# An antibody Fv against molybdenum cofactor biosynthesis protein 1

Our starting design was an antibody Fv that sat across helices, loops and strands of its target, a Rhabditida protein identified by orthology as molybdenum cofactor biosynthesis protein 1.

The target, possibly a single domain: MPAEGVPLNPHANLLTTDEIIQLAEIFAANGVEKIRLTGGEPTLRKDLVDIVARLSAIRGIRQIGLTTNGIVLARKLEQLVEAGLTKLN

The starting design: VH: QVQLQQSGAELVKPGASVKLSCTPSGFTTDLIMIQWVKQRPEQGLEWIGRILLIIGLTKYDPKFQGKATITADTSSNTAYLQLSSLTSEDTAVYYCASAHPERPRPGGLHYWGQGTTVTVSS VL: DIEMTQSPSSLGVSVGEKVTMSCKSSQNLLNEIAGKPFLAWYQQKPGQSPKLLIYWADELESGVPDRFTGTGSGTDFTLTISSVKAEDLAVYYCQQGLGSLITFGAGTKLELK

Every structure here was predicted, and every verdict on binding was computed from those models, not measured. Binder residues carry VH or VL, all others are the target's, and numbering is sequential along each chain.

Let's walk across the interface. In CDR-H1, VH Leu31 nestled against Val81 and the stretch from Leu85 to Leu88. CDR-H2 laid hydrophobic side chains along Ala74, Leu77 and Val81, while VH Arg50 formed salt bridges with Glu78 and Glu82. CDR-H3 covered the area around Ser56, Arg62 and Gly84. The light chain met the helix from Asp50 to Ala57, and VL Glu59 paired with Arg59.

At each step, the best design so far served as the parent.

## Design 1

We begin with VH L57A, P101I and E102A. VH Leu57 had rested on Ala74 and Glu78. VH Pro101 and VH Glu102 had grazed Thr86, the latter also brushing Arg62 and Gln63.

The design was predicted to bind better and became the parent. VH Ala57 kept the Glu78 contact, VH Leu52 gained Glu78, and VL Ile33 gained Ala53, although VH Arg105 lost its hydrogen bonds to the target backbone. Perhaps the loops settled differently, but no single substitution could take the credit.

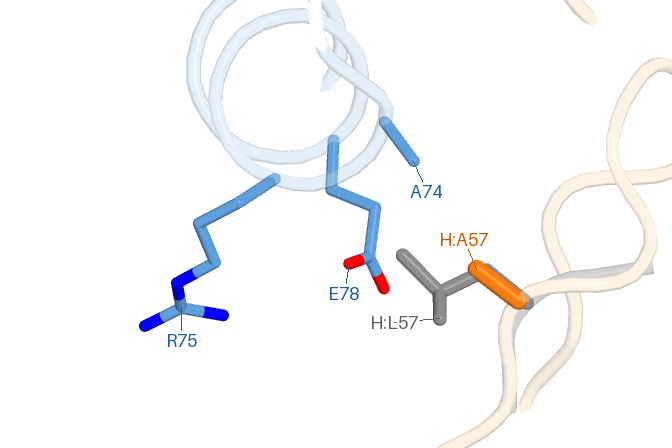
VH L57A beside Ala74, Arg75 and Glu78, with the old side chain gray, the new one orange and target residues blue. Dashes in these pictures mark polar contacts in a single prediction; the text counts only contacts that most of the models share.

## Design 2

Next came VH R50I and L52M with VL I33H. VH Arg50 had paired with Glu78 and Glu82, VH Leu52 had covered Leu77, Glu78 and Val81, and VL Ile33 had lain against Asp50, Ala53 and Arg54.

Predicted binding was far worse, and the parent stayed. The complex could not be modelled with confidence, leaving no new contacts to interpret. Removing a positive charge from between acidic side chains was one plausible cause.

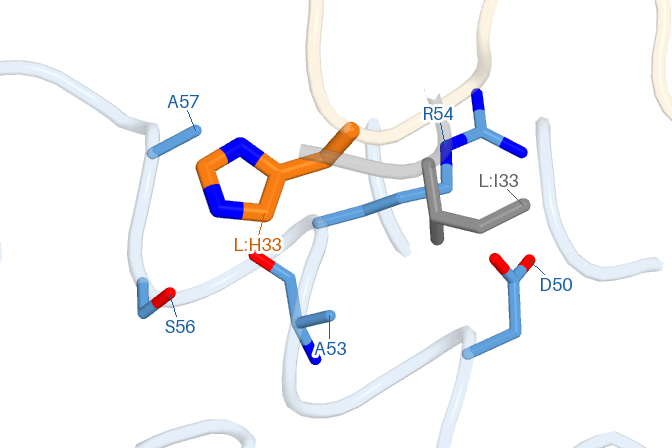
VL I33H with Asp50, Ala53 and Arg54.

## Design 3

In CDR-H3, VH R103Q was joined by P104Y. VH Arg103 had pressed against Arg62 despite their shared charge, and VH Pro104 had contacted Ser56, Arg62, Ile64 and Gly84.

The pair was predicted to be harmless but no help, and was not kept. VH Gln103 stayed on Arg62, while VH Tyr104 retained only Gly84. Relief of repulsion may have offset the lost packing.

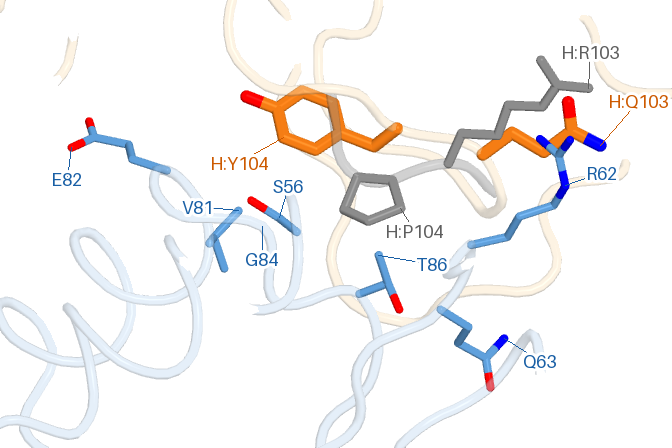
VH P104Y and R103Q near Ser56, Arg62 and Gly84.

## Design 4

VH L31I exchanged the leucine lying against Val81 and Leu85 through Leu88 for its isomer.

This design underperformed the parent in silico. VH Ile31 reached the same residues, and VH Thr29 even added packing against Thr86, so the contacts did not explain the loss. Possibly a side chain branching closer to the backbone fitted this patch less comfortably.

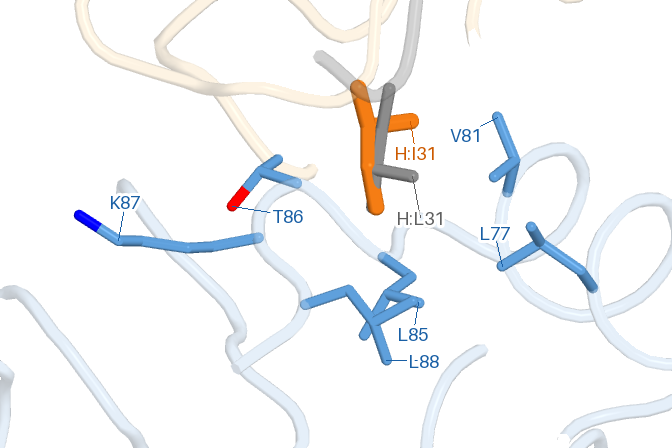
VH L31I among Val81, Leu85 and Leu88.

## Design 5

VH T29S removed a methyl group from a residue that hydrogen-bonded to the backbone of Thr86.

Predicted binding was about the same, and the parent remained. VH Ser29 preserved the bond, though VH Arg103 eased off Arg62. The hydroxyl, common to serine and threonine, was probably what mattered here.

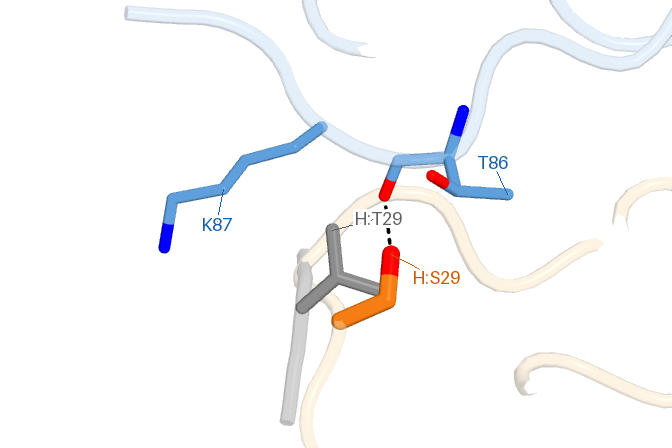
VH T29S beside Thr86 and Lys87.

## Design 6

Here VH T58L accompanied VL I33F. VH Thr58 had only skimmed Glu78, whereas VL Ile33 had sat against Asp50, Ala53 and Arg54.

Together they were predicted to weaken binding, and both were dropped. VH Leu58 remained marginal, and VL Phe33 lost Ala53, while VH Arg105 regained a hydrogen bond to Ser56. The ring may have suited the helix poorly, though this pair alone could not establish that.

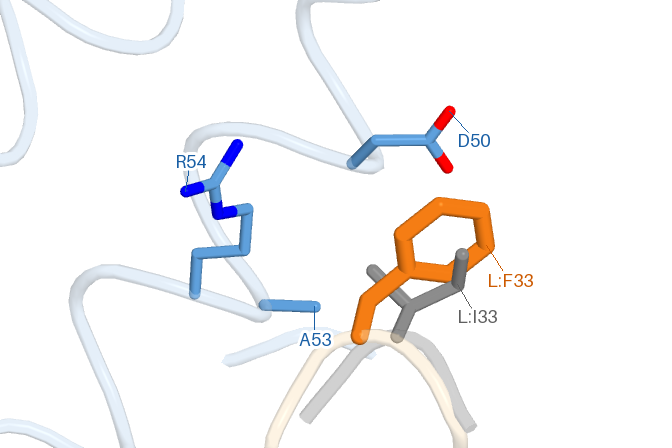
VL I33F against Asp50, Ala53 and Arg54.

## Design 7

Now consider VH I54F and A102R. VH Ile54 had made glancing contact with Leu77, as had VH Ala102 with Arg62 and Gln63.

The design was predicted to bind worse than the parent. VH Phe54 did settle onto Leu77, but VH Arg102 merely brushed Arg62, and VH Arg103 lost its packing there. Another positive charge near Arg62 may have cost more than the ring supplied.

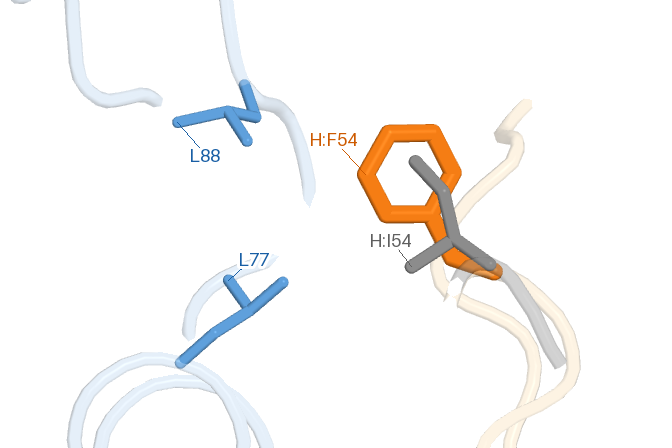
VH I54F with Leu77 and Leu88.

## Design 8

VH R103E reversed the charge lying against Arg62, and VL A34L enlarged a residue that had lightly touched Ala53 and Ala57.

This combination was predicted to be very harmful and was discarded. Yet VH Glu103 formed a salt bridge with Arg62, and VL Leu34 packed against Ala53. Meanwhile, VL Ile33 lost Ala53 and VL Lys36 lost Ala57, so the leucine may have crowded its neighbours. Whichever substitution was responsible, an attractive new contact did not guarantee a better design.

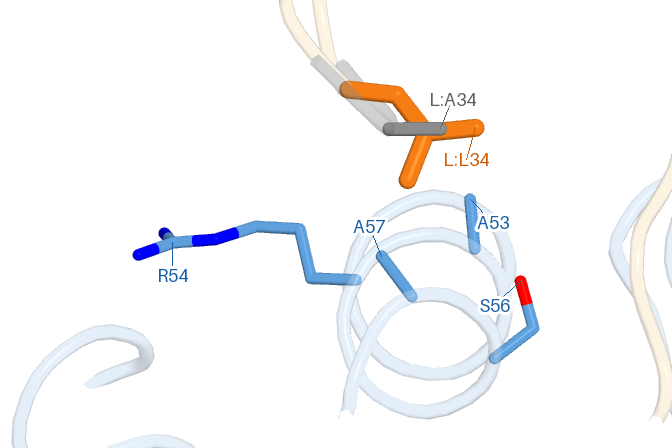
VL A34L near Ala53, Arg54 and Ala57.

## Design 9

With VH L31D, aspartate replaced the leucine that contacted Val81, Leu85, Thr86, Lys87 and Leu88.

The substitution was predicted to weaken binding severely, and the leucine stayed. No reliable placement of the Fv emerged. A carboxylate is costly to bury against hydrophobic side chains, and together with design 4, this suggested a site sensitive to both polarity and shape.

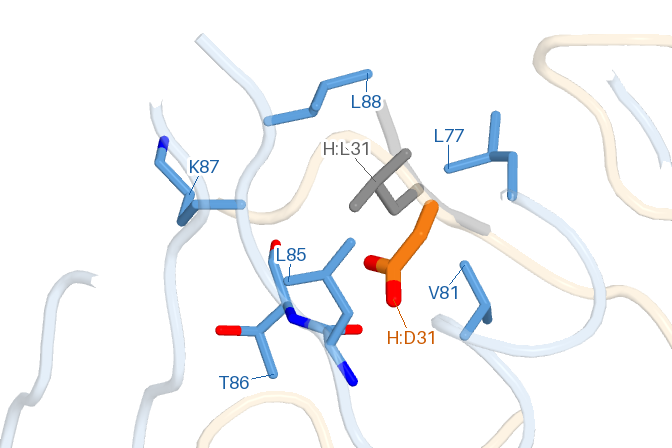
VH L31D with Val81, Leu85 and Leu88.

## Design 10

VL I33F was then made alone, replacing the isoleucine against Asp50, Ala53 and Arg54.

The parent outperformed it in silico. VL Phe33 again held Asp50 and Arg54 but lost Ala53. So this substitution was unfavorable by itself, perhaps because a flat ring followed the helix surface less closely than isoleucine did.

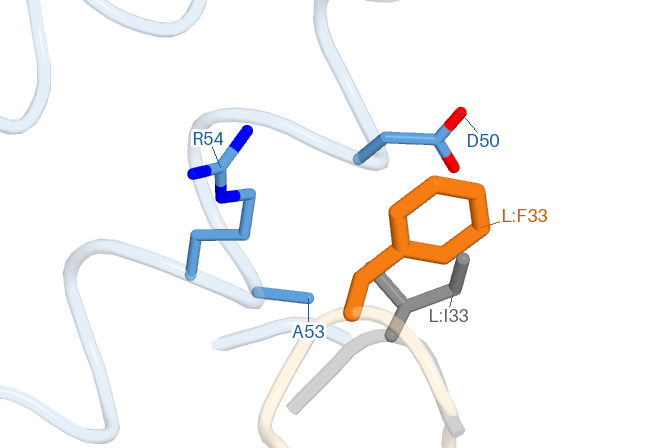
VL I33F beside Asp50, Ala53 and Arg54.

## Design 11

VH R105Q changed a CDR-H3 arginine that had no consistent contact with the target in the parent.

It was predicted to strengthen binding and was carried forward. VH Gln105 only grazed Ser56 and Ile61, but VH Arg103 no longer pressed against the like-charged Arg62. The benefit may therefore have been indirect, coming from a less positive, rearranged loop.

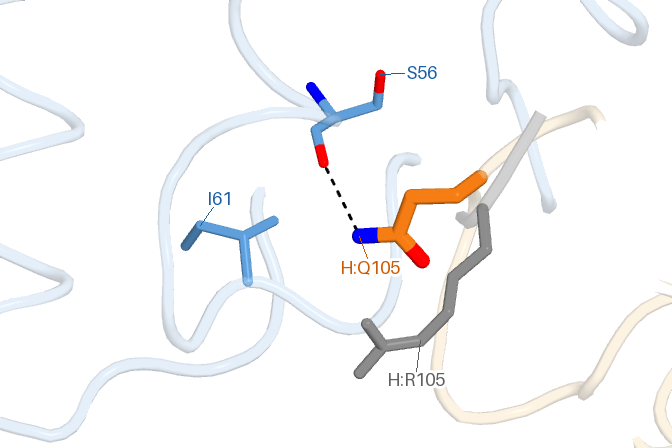
VH R105Q near Ser56 and Ile61.

## Design 12

Next door, VH P106R replaced a proline that had just reached Glu82 and Ala83.

The computed outcome was essentially unchanged, so the parent stood. VH Arg106 brushed Glu82 without forming a salt bridge, and VH Met33 gained contact with that glutamate. The position seemed peripheral enough to accept either residue.

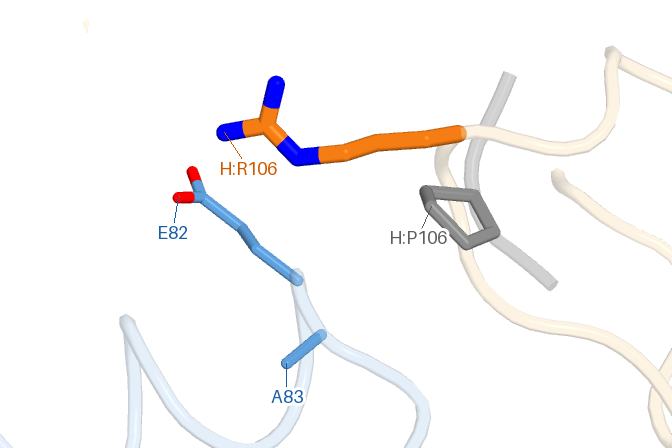
VH P106R beside Glu82 and Ala83.

## Design 13

VH R50K came with VL I33N. VH Arg50 had bridged Glu78 and Glu82, and VL Ile33 had covered Asp50, Ala53 and Arg54.

The design was predicted to bind far worse and was set aside. VH Lys50 held only Glu82. VL Asn33 hydrogen-bonded to Asp50 but lost Ala53, and VH Pro104 left Ile64. Lysine probably could not span the glutamates as arginine's broad guanidinium group did, although either substitution could have driven the decline.

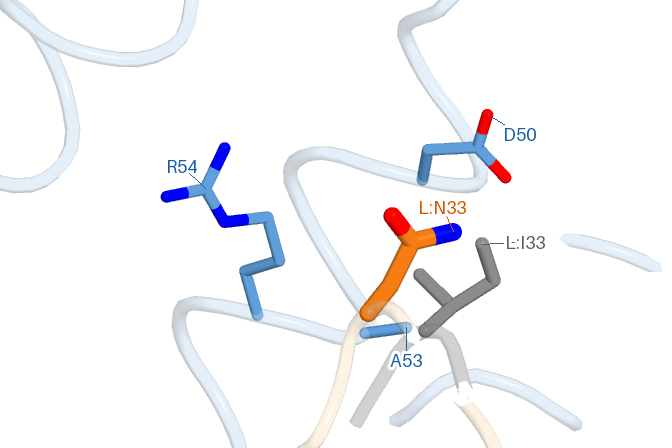
VL I33N with Asp50, Ala53 and Arg54.

## Design 14

VH P106R returned, this time with VL A34V. VH Pro106 had skimmed Glu82 and Ala83, and VL Ala34 had skimmed Ala53 and Ala57.

This design outperformed the parent in silico and replaced it. VL Val34 packed against Ala53, and VH Met33 and VH Gln105 against Glu82, the glutamine adding a backbone-to-backbone hydrogen bond. VH Pro104 gave up Arg62 and Ile64, and VL Lys36 gave up Ala57. Since VH P106R alone had been neutral, the valine apparently made the difference, by itself or with the arginine. It may have filled a space too tight for the leucine of design 8.

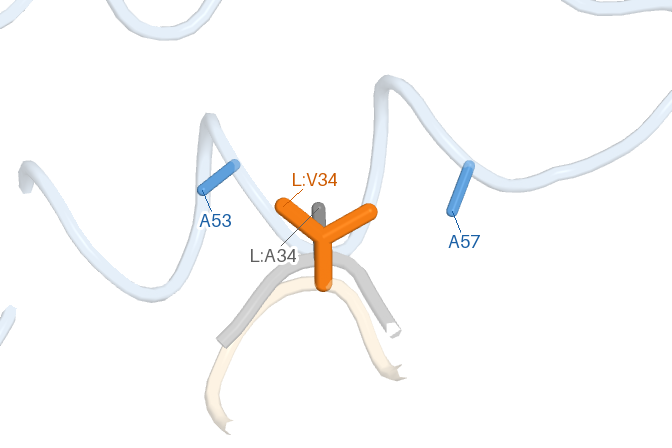
VL A34V beside Ala53 and Ala57.

## Design 15

VL G35K put a lysine where glycine had made no lasting contact with the target.

It was predicted to be harmless, without benefit, and was not adopted. VL Lys35 found no stable partner either, presumably remaining in solvent.

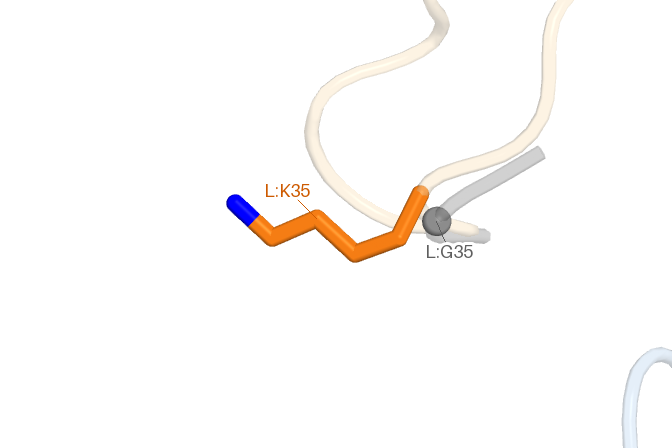
VL G35K, with no target residue near enough to draw.

## Design 16

VH M33R, R103P and Q105R arrived together. VH Met33 had rested on Val81 and Glu82, VH Arg103 had grazed Ser56, Ala83 and Gly84, and VH Gln105 had bonded to the backbone of Glu82.

Predicted binding weakened sharply, so none was kept. VH Arg33 retained only Val81, VH Pro103 made faint contacts, and VH Arg105 traded Glu82 for Ser56, Ala83 and Gly84. VH Leu52 also lost Leu77. Disruption around Glu82 was a likely contributor, but the substitutions could not be separated.

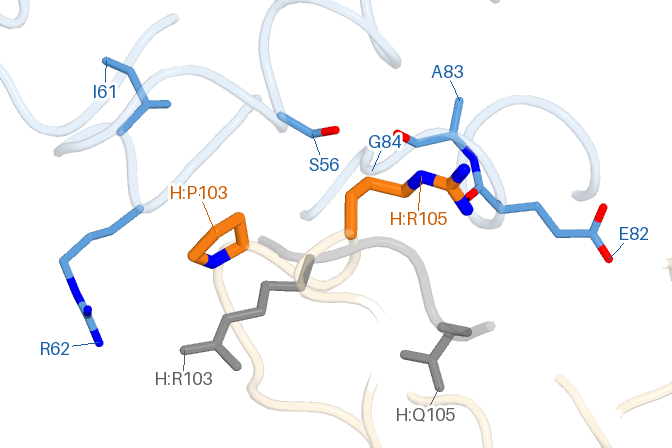
VH Q105R and R103P near Ser56, Arg62, Glu82 and Gly84, with the old binder laid onto the new pose.

## Design 17

In CDR-H2, VH I54H and T58G changed residues that had lightly touched Leu77 and Glu78, respectively.

The design greatly underperformed the parent in silico. Neither new residue maintained a contact, and Glu78 lost both its salt bridge to VH Arg50 and its packing against VH Ala57. The original residues may have supported the loop's shape, which a flexible glycine or a more polar histidine could have disturbed.

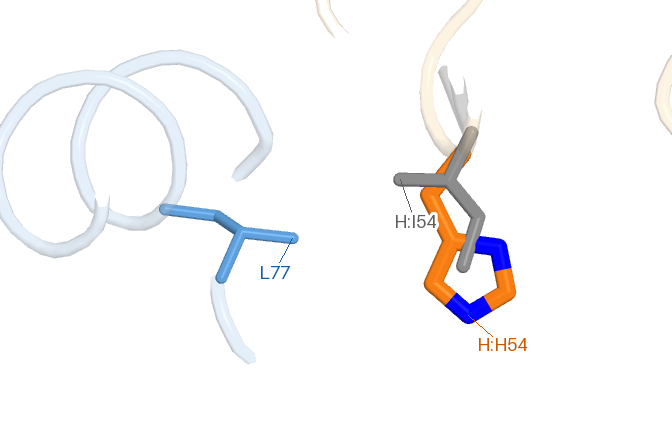
VH I54H near Leu77.

## Design 18

VH R103S was paired with VL I33T. VH Arg103 had brushed Ser56, Ala83 and Gly84, and in this parent VL Ile33 had leaned on Asp50 and Arg54.

The pair was predicted to be harmful and was not retained. VL Thr33 kept the same partners, while VH Ser103 had none. Glu82 gained a salt bridge to VH Lys59 but lost its contact with VH Met33 and its hydrogen bond to VH Gln105. Those losses may have outweighed the gain.

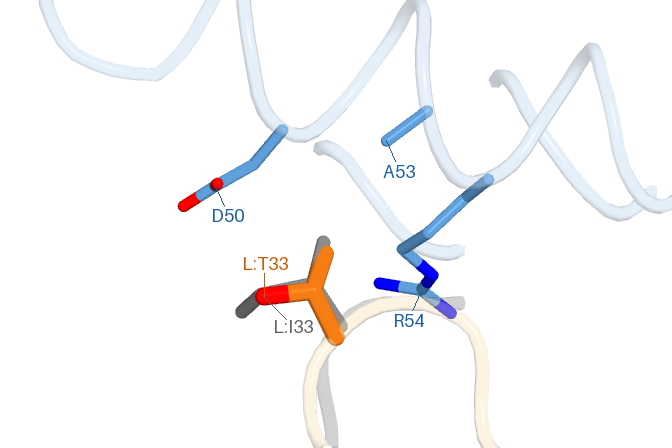
VL I33T beside Asp50, Ala53 and Arg54.

## The resulting design and what the target favored

Design 14 was the best overall, predicted to bind far better than the start, with moderate confidence in its modelled interface. It carried VH L57A, P101I, E102A, R105Q and P106R, plus VL A34V. In its final model, VH Ile101 packed against Thr86, and VH Ala102 against Arg62 and Ile64.

Its sequence: VH: QVQLQQSGAELVKPGASVKLSCTPSGFTTDLIMIQWVKQRPEQGLEWIGRILLIIGATKYDPKFQGKATITADTSSNTAYLQLSSLTSEDTAVYYCASAHIARPQRGGLHYWGQGTTVTVSS VL: DIEMTQSPSSLGVSVGEKVTMSCKSSQNLLNEIVGKPFLAWYQQKPGQSPKLLIYWADELESGVPDRFTGTGSGTDFTLTISSVKAEDLAVYYCQQGLGSLITFGAGTKLELK

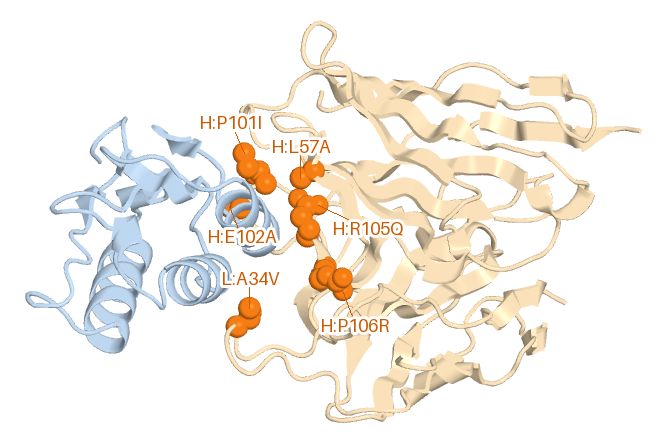
The whole complex, with the target pale blue, the binder pale orange and side chains that differ from the start as orange spheres.

So what did this target want? The predictions favored leucine at VH 31 against the patch around Val81 and Leu85, and arginine at VH 50 between Glu78 and Glu82. Hydrophobic residues at VH 33, 52 and 55 completed that surface, though none was varied alone. Either small hydroxyl side chain served at VH 29, and glutamine was preferred to arginine at VH 105. Against the helix around Ala53, the models favored compact, branched hydrophobic side chains: isoleucine at VL 33 and valine at VL 34.

The predictions argued against aspartate or isoleucine at VH 31 and phenylalanine at VL 33. Less directly, through combined substitutions, they discouraged polar residues at VL 33, leucine at VL 34, and changes that loosened the binder's hold on Glu78 and Glu82.